The starting design was a 71-residue minibinder with a long N-terminal loop and three helices, modelled against an LpdD-like chaperone-like domain-containing protein from a Deltaproteobacteria bacterium. All structures were computed, and each effect described here reflects how a predicted interface was rated, not a measurement.

Target: MAEGPWQVSERKGRLEVTAWVKALGEDLVVLLFGGAKPHIGAVGMAEPRPSLRDPKEISATSSVFTFLGHKEDVVAKAVAEDLAKALNRKVVVVAGMHWEGLREEEVEEVLRLCEALTRRIIEGFGGEV

Starting design: NNSFEVENLPKNGGGGKSKYSKEEIEQFLEDAIEFLREVIRKDPEKRPTAKKVLKILEEFMQDPDFQRAFN

Here is the predicted structure of the unmutated complex.
Amino acid sequence: MAEGPWQVSERKGRLEVTAWVKALGEDLVVLLFGGAKPHIGAVGMAEPRPSLRDPKEISATSSVFTFLGHKEDVVAKAVAEDLAKALNRKVVVVAGMHWEGLREEEVEEVLRLCEALTRRIIEGFGGEV
Amino acid sequence: NNSFEVENLPKNGGGGKSKYSKEEIEQFLEDAIEFLREVIRKDPEKRPTAKKVLKILEEFMQDPDFQRAFN
């Protein structure tokens, strides 16, 4: 993919998650949206580093900043970590996902959609999982 | 990193059309920036990391390619 910005989406029924992706040099910014309109819920960051156990492996140190303690903090952190490890880049994820009356099985589907988006982003930057 | 040659994705790429206006996305980012500024003011333990994130988001907001994405 180009330096960006570019947009990808994953959808199942009423659940649609969209990522806006932009590289800034070696850093990557991902805006993660879902629902009727964007509403900030969490910001995550991951910084890649060589694994202490095996320097050939890339691990990540992550942080998350949460507005309300919603599941968005889990998603923002996980997406940032996965991208940072796969791409060896510092990643910032800004997540705002909100659906009225979200049931627990729908939460699980949102997580799966975000995992699918993460794989597409990795493939777009030429990373291998 | 591998040579990464890509075409720009359409604004409605992937699995559907974009539902969000430029103004909604900009407000979303401004809300995130304001939130991080509050963390910087109030939370000494998270302040160094929040500053790193804020700097990156401010660079993103000023990026010409981001600015053009809505034109």
């Amino acid at each position: 993919m180009a330096e960006g910005p570019w947009q990808v989406s994953e959808r199942k029924g009423r659940l649609e998650v969209t990522a806006w992706v932009k590289a800034l040099g070696e850093d990557l910014v991902v805006l993660l949206f879902g629902g009727a309109k964007p509403h900030i819920g969490a910001v995550g960051m991951a910084e890649p580093r060589p694994s202490l156990r095996d320097p050939k492996e890339i691990s990540a140190t992550s942080s998350v900043f949460t507005f309300l303690g919603h599941k968005e903090d889990v998603v923002a952190k996980a997406v940032a970590e996965d991208l940072a490890k796969a791409l060896n880049r510092k990643v910032v994820v800004v997540a705002g996902m909100h659906w009225e009356g979200l049931r627990e099985e729908e939460v699980e589907e949102v997580l799966r959609l975000c995992e699918a988006l993460t794989r597409r982003i990795i493939e777009g930057f030429g990373g291998e999982v | 990193n591998n040579s990464f040659e890509v075409e720009n994705l359409p604004k409605n790429g992937g699995g559907g059309k974009s539902k969000y206006s430029k103004e909604e996305i900009e407000q979303f980012l401004e809300d995130a920036i304001e939130f991080l500024r509050e963390v910087i003011r109030k939370d000494p333990e998270k302040r160094p990391t929040a500053k790193k994130v804020l700097k990156i988001l401010e660079e993103f907001m000023q990026d010409p390619d981001f600015q053009r994405a809505f034109n």

The helices lay across the target's strands and neighbouring loops. Helix 1 ran from target F33, P38 and I40 to F65 and F67. Helix 2 covered target M45, V92, V94 and L24, and helix 3 rested on target W20 and K22. Each variant was made from the incumbent, the best design up to that point, and compared with it. Replacements always name binder residues, and the partners they touch are the target's.

The first variant was V6S/S18H/F28L/L36F. V6 had touched M1, S18 had grazed Q7, L36 had met F65, and F28 had lain among F33, P38, H39, I40 and V94 to G96. Predicted affinity was essentially unchanged, and the start remained the incumbent. The binder moved, with L28 retaining only P38, H39 and I40, while F36 added V43. The loss of the ring at 28 appeared tolerable in this combination.

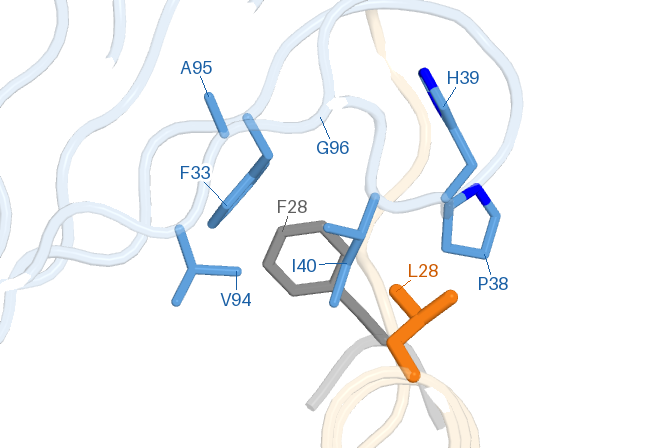
F28L beside target F33, P38, H39, I40 and V94, with the old side chain gray, the new one orange and target residues blue. Here and below, any dashes link polar atoms that lie close in one sampled model; the text goes by what most predictions agree on, which may be fewer bonds.

In I33M/P48K/T49V, only T49 had held steady contacts, with M45 and F65. The variant was predicted to bind about as well as the incumbent. V49 kept F65 and gave up M45, while M33 and K48 stayed off the target, which probably explains their small influence.

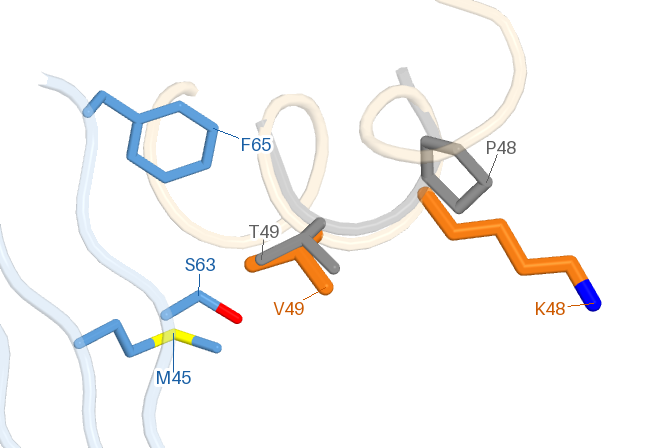
T49V and P48K near target M45, S63 and F65.

Next came V6L/L9M/Y20A/A32M. Y20 had lain against F33, K37 and P38 and hydrogen-bonded to the G35 backbone. A32 had touched I40, V6 had touched M1, and L9 had brushed Q7. This was a poorer predicted binder. A20 reached only P38, and M32 extended to A42, V43 and V94 as the binder shifted. Losing tyrosine's ring and hydrogen bond was a plausible cost, though the bulkier residue at 32 could also have displaced helix 1.

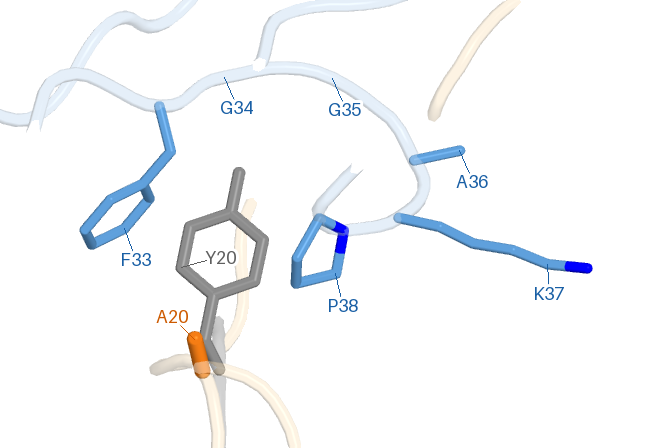
Y20A beside the target stretch from F33 to P38.

E24W/F28L/K46V/D65S altered F28's broad contact, E24 at P38, K46 at F65, and D65, which had formed a salt bridge with K22. Predicted affinity decreased. W24 took up F33, K37 and P38, while binder Y20 lost the latter two. L28 held F33, I40 and V94, and V46 kept F65. S65 could not form a salt bridge, and binder D63 lost its own to K22 as well. Crowding of Y20 and the missing charge pairs were both possible causes.

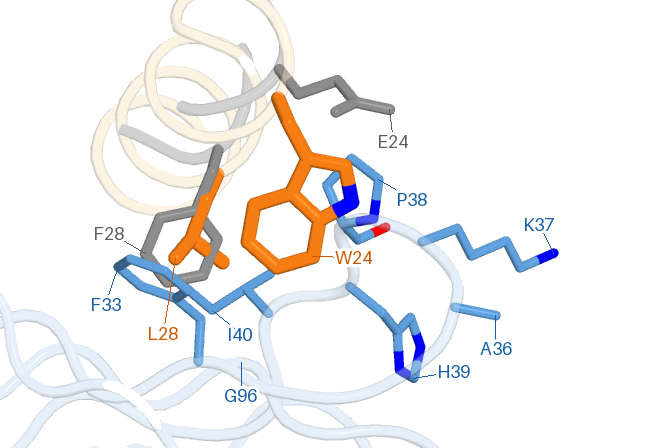
F28L and E24W near target F33, K37, P38, H39 and I40.

N1S/E24S/L36Y changed the free N-terminus, E24 beside P38 and L36 beside F65. It was expected neither to help nor to hurt. S24 only skimmed P38. Y36 touched V43 and F65, but the binder resettled and its K46, T49 and A50 all left F65, so the larger ring seemed to trade one set of contacts for another.

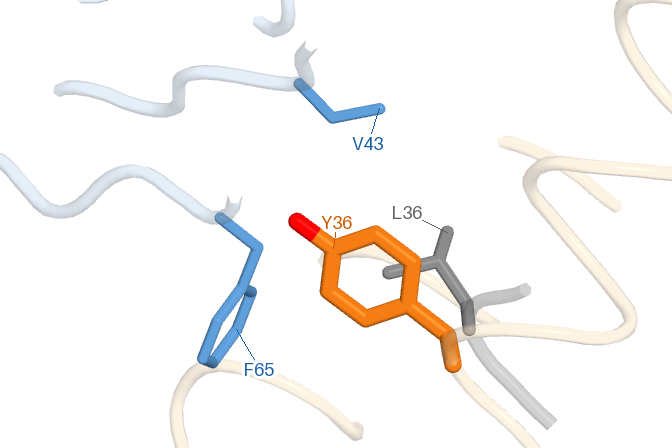
L36Y with target V43 and F65.

In F4Q/N12K/I56V, F4 had rested on G124, N12 had lightly met Q7, and I56 had touched K90 and V92. Predicted binding stayed level. Neither new loop residue held the target, and V56 kept V92 alone, suggesting that the lost contacts had contributed little.

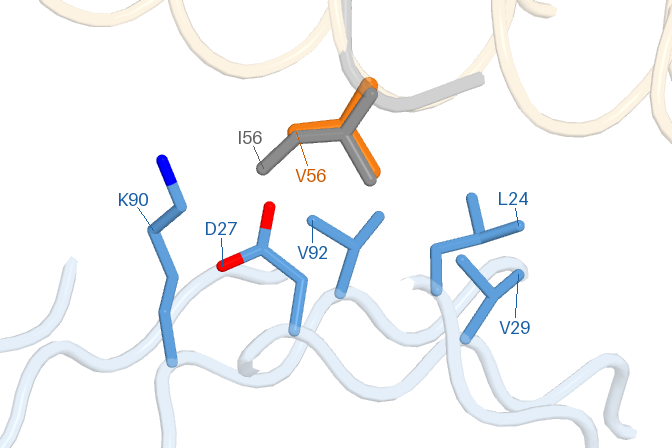
I56V near target L24, D27, V29, K90 and V92.

N8E/L57K/F60L/F70A replaced the uninvolved N8 along with L57 on V92 and V94, F60 among K22, L24, V29 and L31, and F70 on W20. The variant was predicted to bind far worse. No reliable placement emerged, so new contacts could not be read. A charge facing two valines and the removal of two rings probably undermined the hydrophobic interface, but the blame could not be divided.

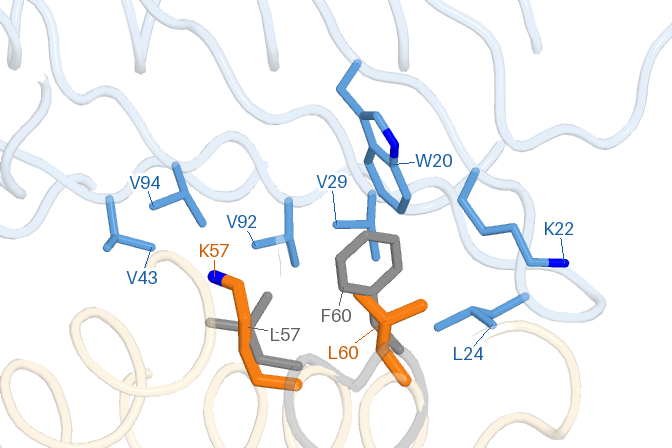
F60L and L57K with target W20, K22, L24, V29, V92 and V94.

The variant F4M/K17Y/I25D/F35W followed. F4 had touched G124, K17 had no steady partner, I25 had lain against W20 and F33, and F35 had covered F65, T66 and F67. Predicted affinity decreased sharply. In an altered binding position, W35 kept all three partners, M4 and Y17 made only glancing contacts, and D25 scarcely reached F33. A carboxylate facing two aromatic rings was a likely liability, although the bulk of W35 could not be excluded.

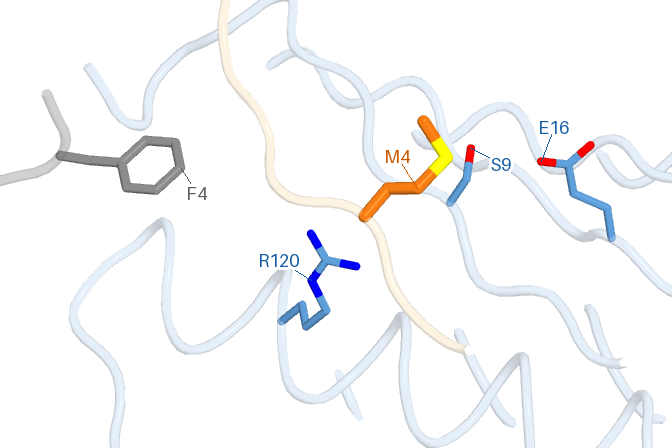
F4M near target S9, E16 and R120, with the old binder superimposed on the new pose.

In L9F/G16L/L36F/D63E, L9 and G16 had grazed Q7, L36 had met F65, and D63 had touched L24 and paired with K22. The combination was expected to hurt. F9 found W6, L16 found P5 and W6, and F36 added V43. However, E63 lost the salt bridge, binder V53 and L57 left V92, and binder V39 left F65. The loop's new contacts apparently did not repay those losses.

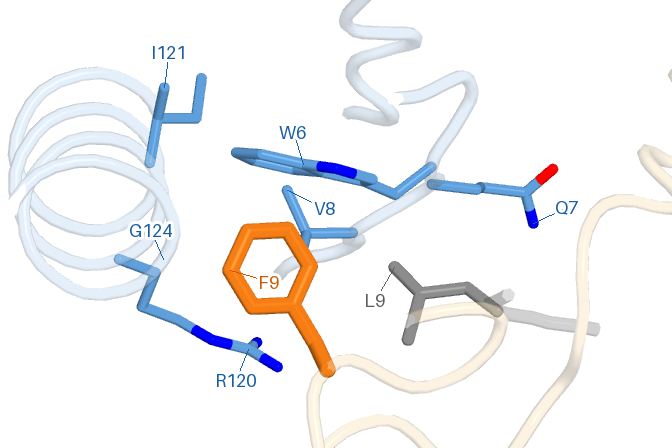
L9F near target W6, Q7 and V8, with the old binder superimposed on the new pose.

I25L/F35E/A50S/F66Y involved I25 at W20 and F33, F35 at F65 to F67, A50 at F65, and F66 at W20. It was predicted to diminish binding. S50 and Y66 kept their partners, but L25 lost W20 and E35 retained only F67. Glutamate was probably a poor match for a patch flanked by two phenylalanines.

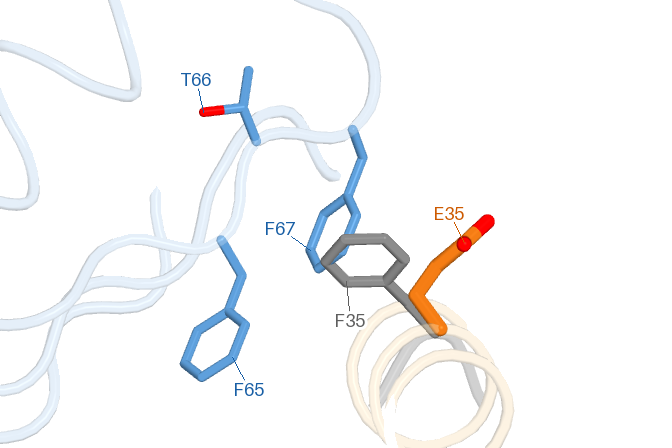
F35E against target F65, T66 and F67.

For G16K/K19R/I56M/F70L, the earlier contacts were G16 faintly with Q7, K19 in a salt bridge with E16, I56 with K90 and V92, and F70 with W20. The variant was a comparable predicted binder. R19 kept the bridge and added a hydrogen bond to the G35 backbone, M56 also reached D27, and L70 still touched W20. These conservative changes seemed to preserve the existing fit.

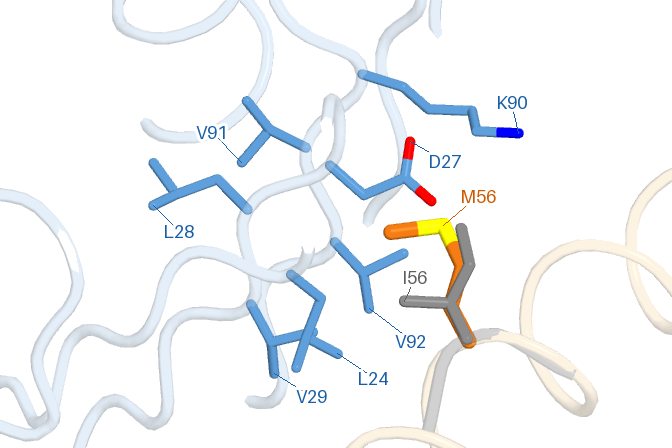
I56M near target D27, K90 and V92.

E24D/T49I/V53I changed E24 at P38, T49 at M45 and F65, and V53 at M45 and V92. Predicted affinity hardly moved. D24 formed a salt bridge with K37, I49 exchanged M45 for S63, and I53 added V43 and F65. Binder L36 and A50 lost F65, so the added bulk may simply have redistributed the contacts.

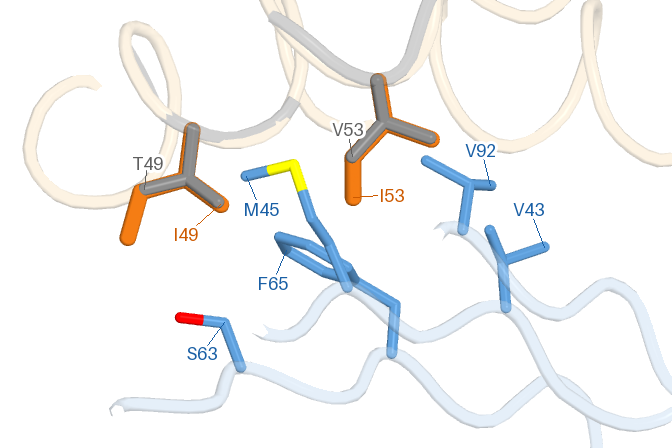
V53I and T49I with target V43, M45, S63, F65 and V92.

In G13Y/K17R/L57I, the two loop residues had lacked steady partners, and L57 had lain on V92 and V94. No real change in binding was predicted. Y13 and R17 merely brushed Q7, and I57 kept both valines, consistent with a site that accepts either branched hydrocarbon.

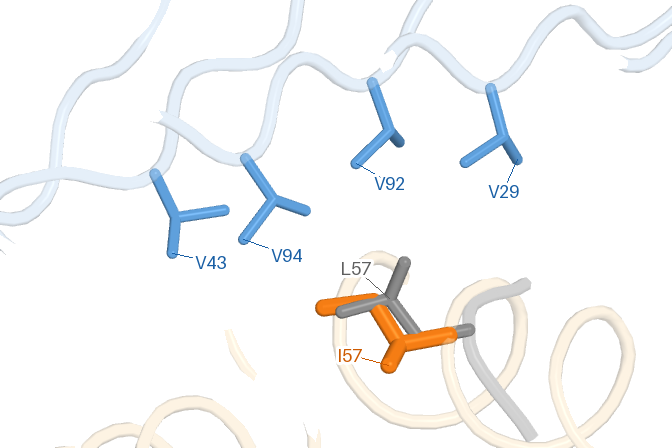
L57I near target V29, V43, V92 and V94.

F4Y/E5T/F28L/T49K replaced F4 at G124, the unengaged E5, F28 in its broad site, and T49 at M45 and F65. It was predicted to bind better and became the incumbent. The binder repositioned, and K49 formed a salt bridge with E47 while touching M45 and S63. Y4 met E10 and R120, and binder S3, T5 and L9 made backbone hydrogen bonds to R11, S9 and P5, much like an added strand. L28 kept most of the old ring's partners. Because F28L had also appeared in level and poorer variants, the salt bridge and backbone pairing were likelier contributors, though neither was isolated.

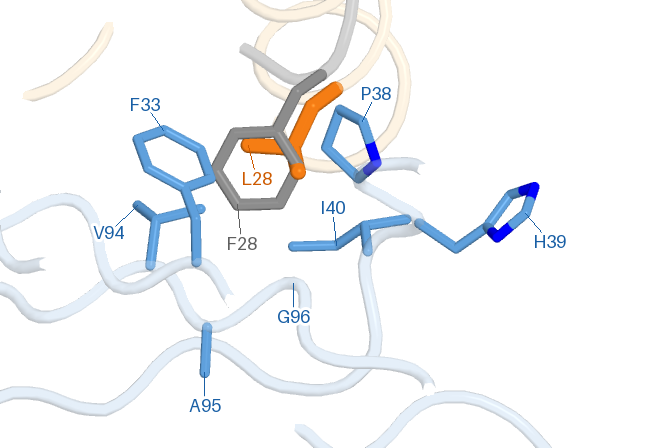
F28L among target F33, P38, H39, I40 and V94.

On that background came E7Q/F35L/V53T. E7 had shared a backbone hydrogen bond with target Q7, F35 had touched F65 and F67, and V53 had touched M45 and V92. Predicted affinity increased, and these replacements were also carried forward. Binder Q7 had no steady contact, L35 covered F65, T66 and F67, and T53 added F65. Binder K46 now hydrogen-bonded to the V64 backbone, and K49 to T61. The smaller leucine and similarly sized threonine may have let the helices seat more favorably along this edge.

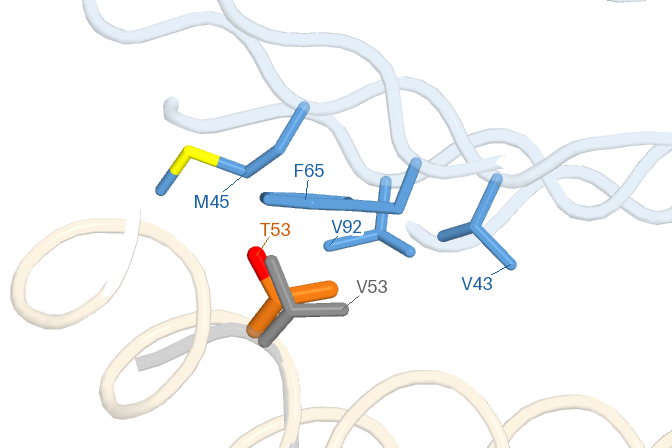
V53T with target V43, M45, F65 and V92.

In S3E/L9I/K52E, S3 and L9 had no steady contacts in the new incumbent, whereas K52 touched M45 and paired with E47. The variant was predicted to bind about equally well and was not kept. E3 formed a salt bridge and a backbone hydrogen bond with R11, and I9 engaged P5 and W6. E52 paired with K90 but sat near the like charge of E47, and binder K49 lost T61 and S62. Gains and losses may have cancelled.

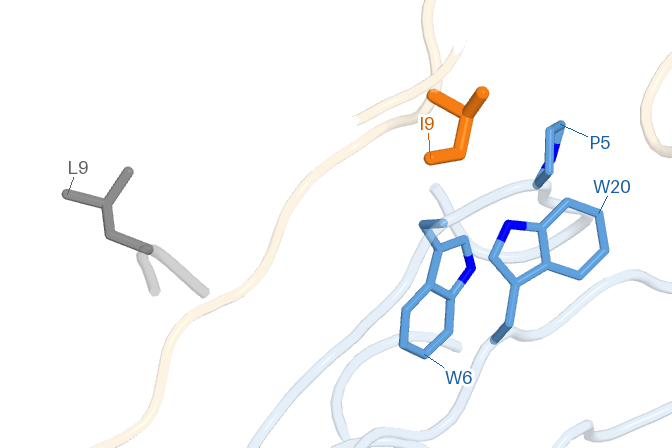
L9I near target P5, W6 and W20, with the old binder superimposed on the new pose.

N2H/L9I/E23K changed three residues without steady target partners. It left predicted affinity about where it was. H2 hydrogen-bonded to E10, I9 again engaged P5 and W6, and K23 stayed free. The new contacts did not explain the lack of gain.

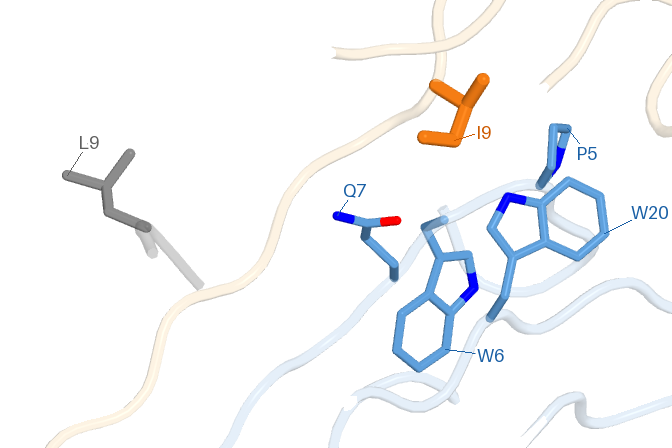
L9I beside target P5, W6, Q7 and W20, with the old binder superimposed on the new pose.

In K19R/K49D/K52E/A69R, K19 had hydrogen-bonded to the G35 backbone and A69 had touched W20. K49 and K52 had both paired with E47, with K49 also lying along T61 to S63. The result was a poorer predicted binder. The binder shifted, R19 lost contact, and R69 stayed on W20. D49 hydrogen-bonded to S63, while E52 paired with K90 but approached the acidic D27. Binder K46 lost V64 and F65. Since K19R and K52E had each been tolerated in other variants, K49D, or leaving E47 without either lysine, was the likelier cause.

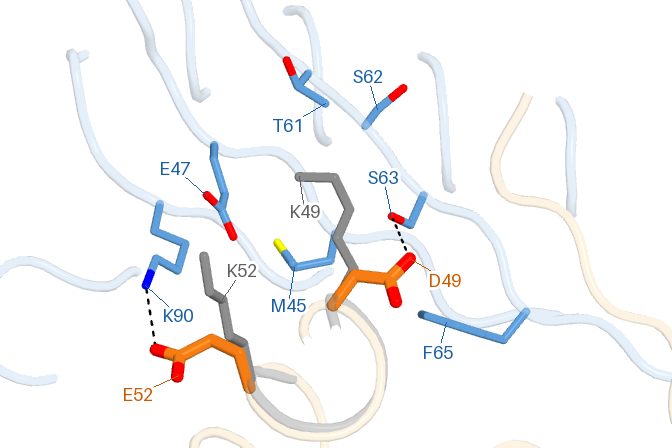
K49D and K52E near target M45, E47, T61 to S63, F65 and K90.

The best predicted binder overall was the start with F4Y/E5T/E7Q/F28L/F35L/T49K/V53T, and its interface was modelled with confidence.

Final design: NNSYTVQNLPKNGGGGKSKYSKEEIEQLLEDAIELLREVIRKDPEKRPKAKKTLKILEEFMQDPDFQRAFN

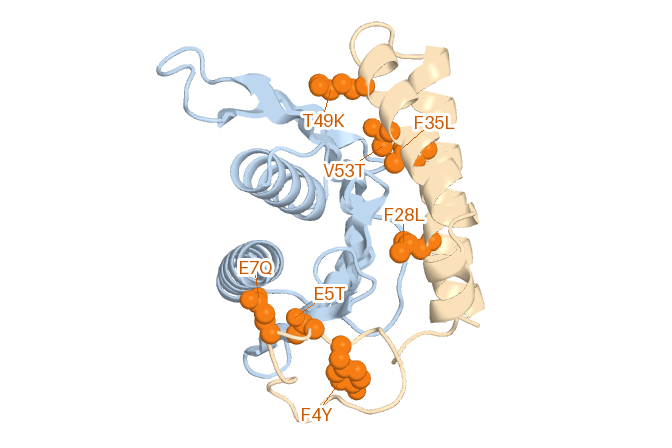
The final complex, with the target pale blue, the binder pale orange and side chains differing from the start as orange spheres.

The predictions favored a hydrophobic centre with matched charges at its edges. In the binder, Y20 supplied a ring and a hydrogen bond at the target's F33 to P38 stretch, I25 covered F33, and leucine sufficed at 28 beside I40 and V94. Binder L35, L36, V39 and A50 surrounded target F65. Threonine fitted at 53, and leucine or isoleucine at 57, over target V92. Binder F60, F66 and a sizeable hydrophobe at 70 covered the surface around target W20 and L31. At the rim, the favored arrangement had lysines at 49 and 52 facing target E47, K46 reaching the V64 backbone, and aspartates at 63 and 65 facing target K22.

Although these inferences all came from combined replacements, the predictions argued against charges at binder 25, 35 and 57, removing the ring at 20, shrinking 60 and 70 together, and giving up the salt bridges to target K22 or both of those to E47. Extra bulk at 36, 53 or 56 brought no clear predicted benefit, and contacts from the N-terminal loop came and went too readily to rely on.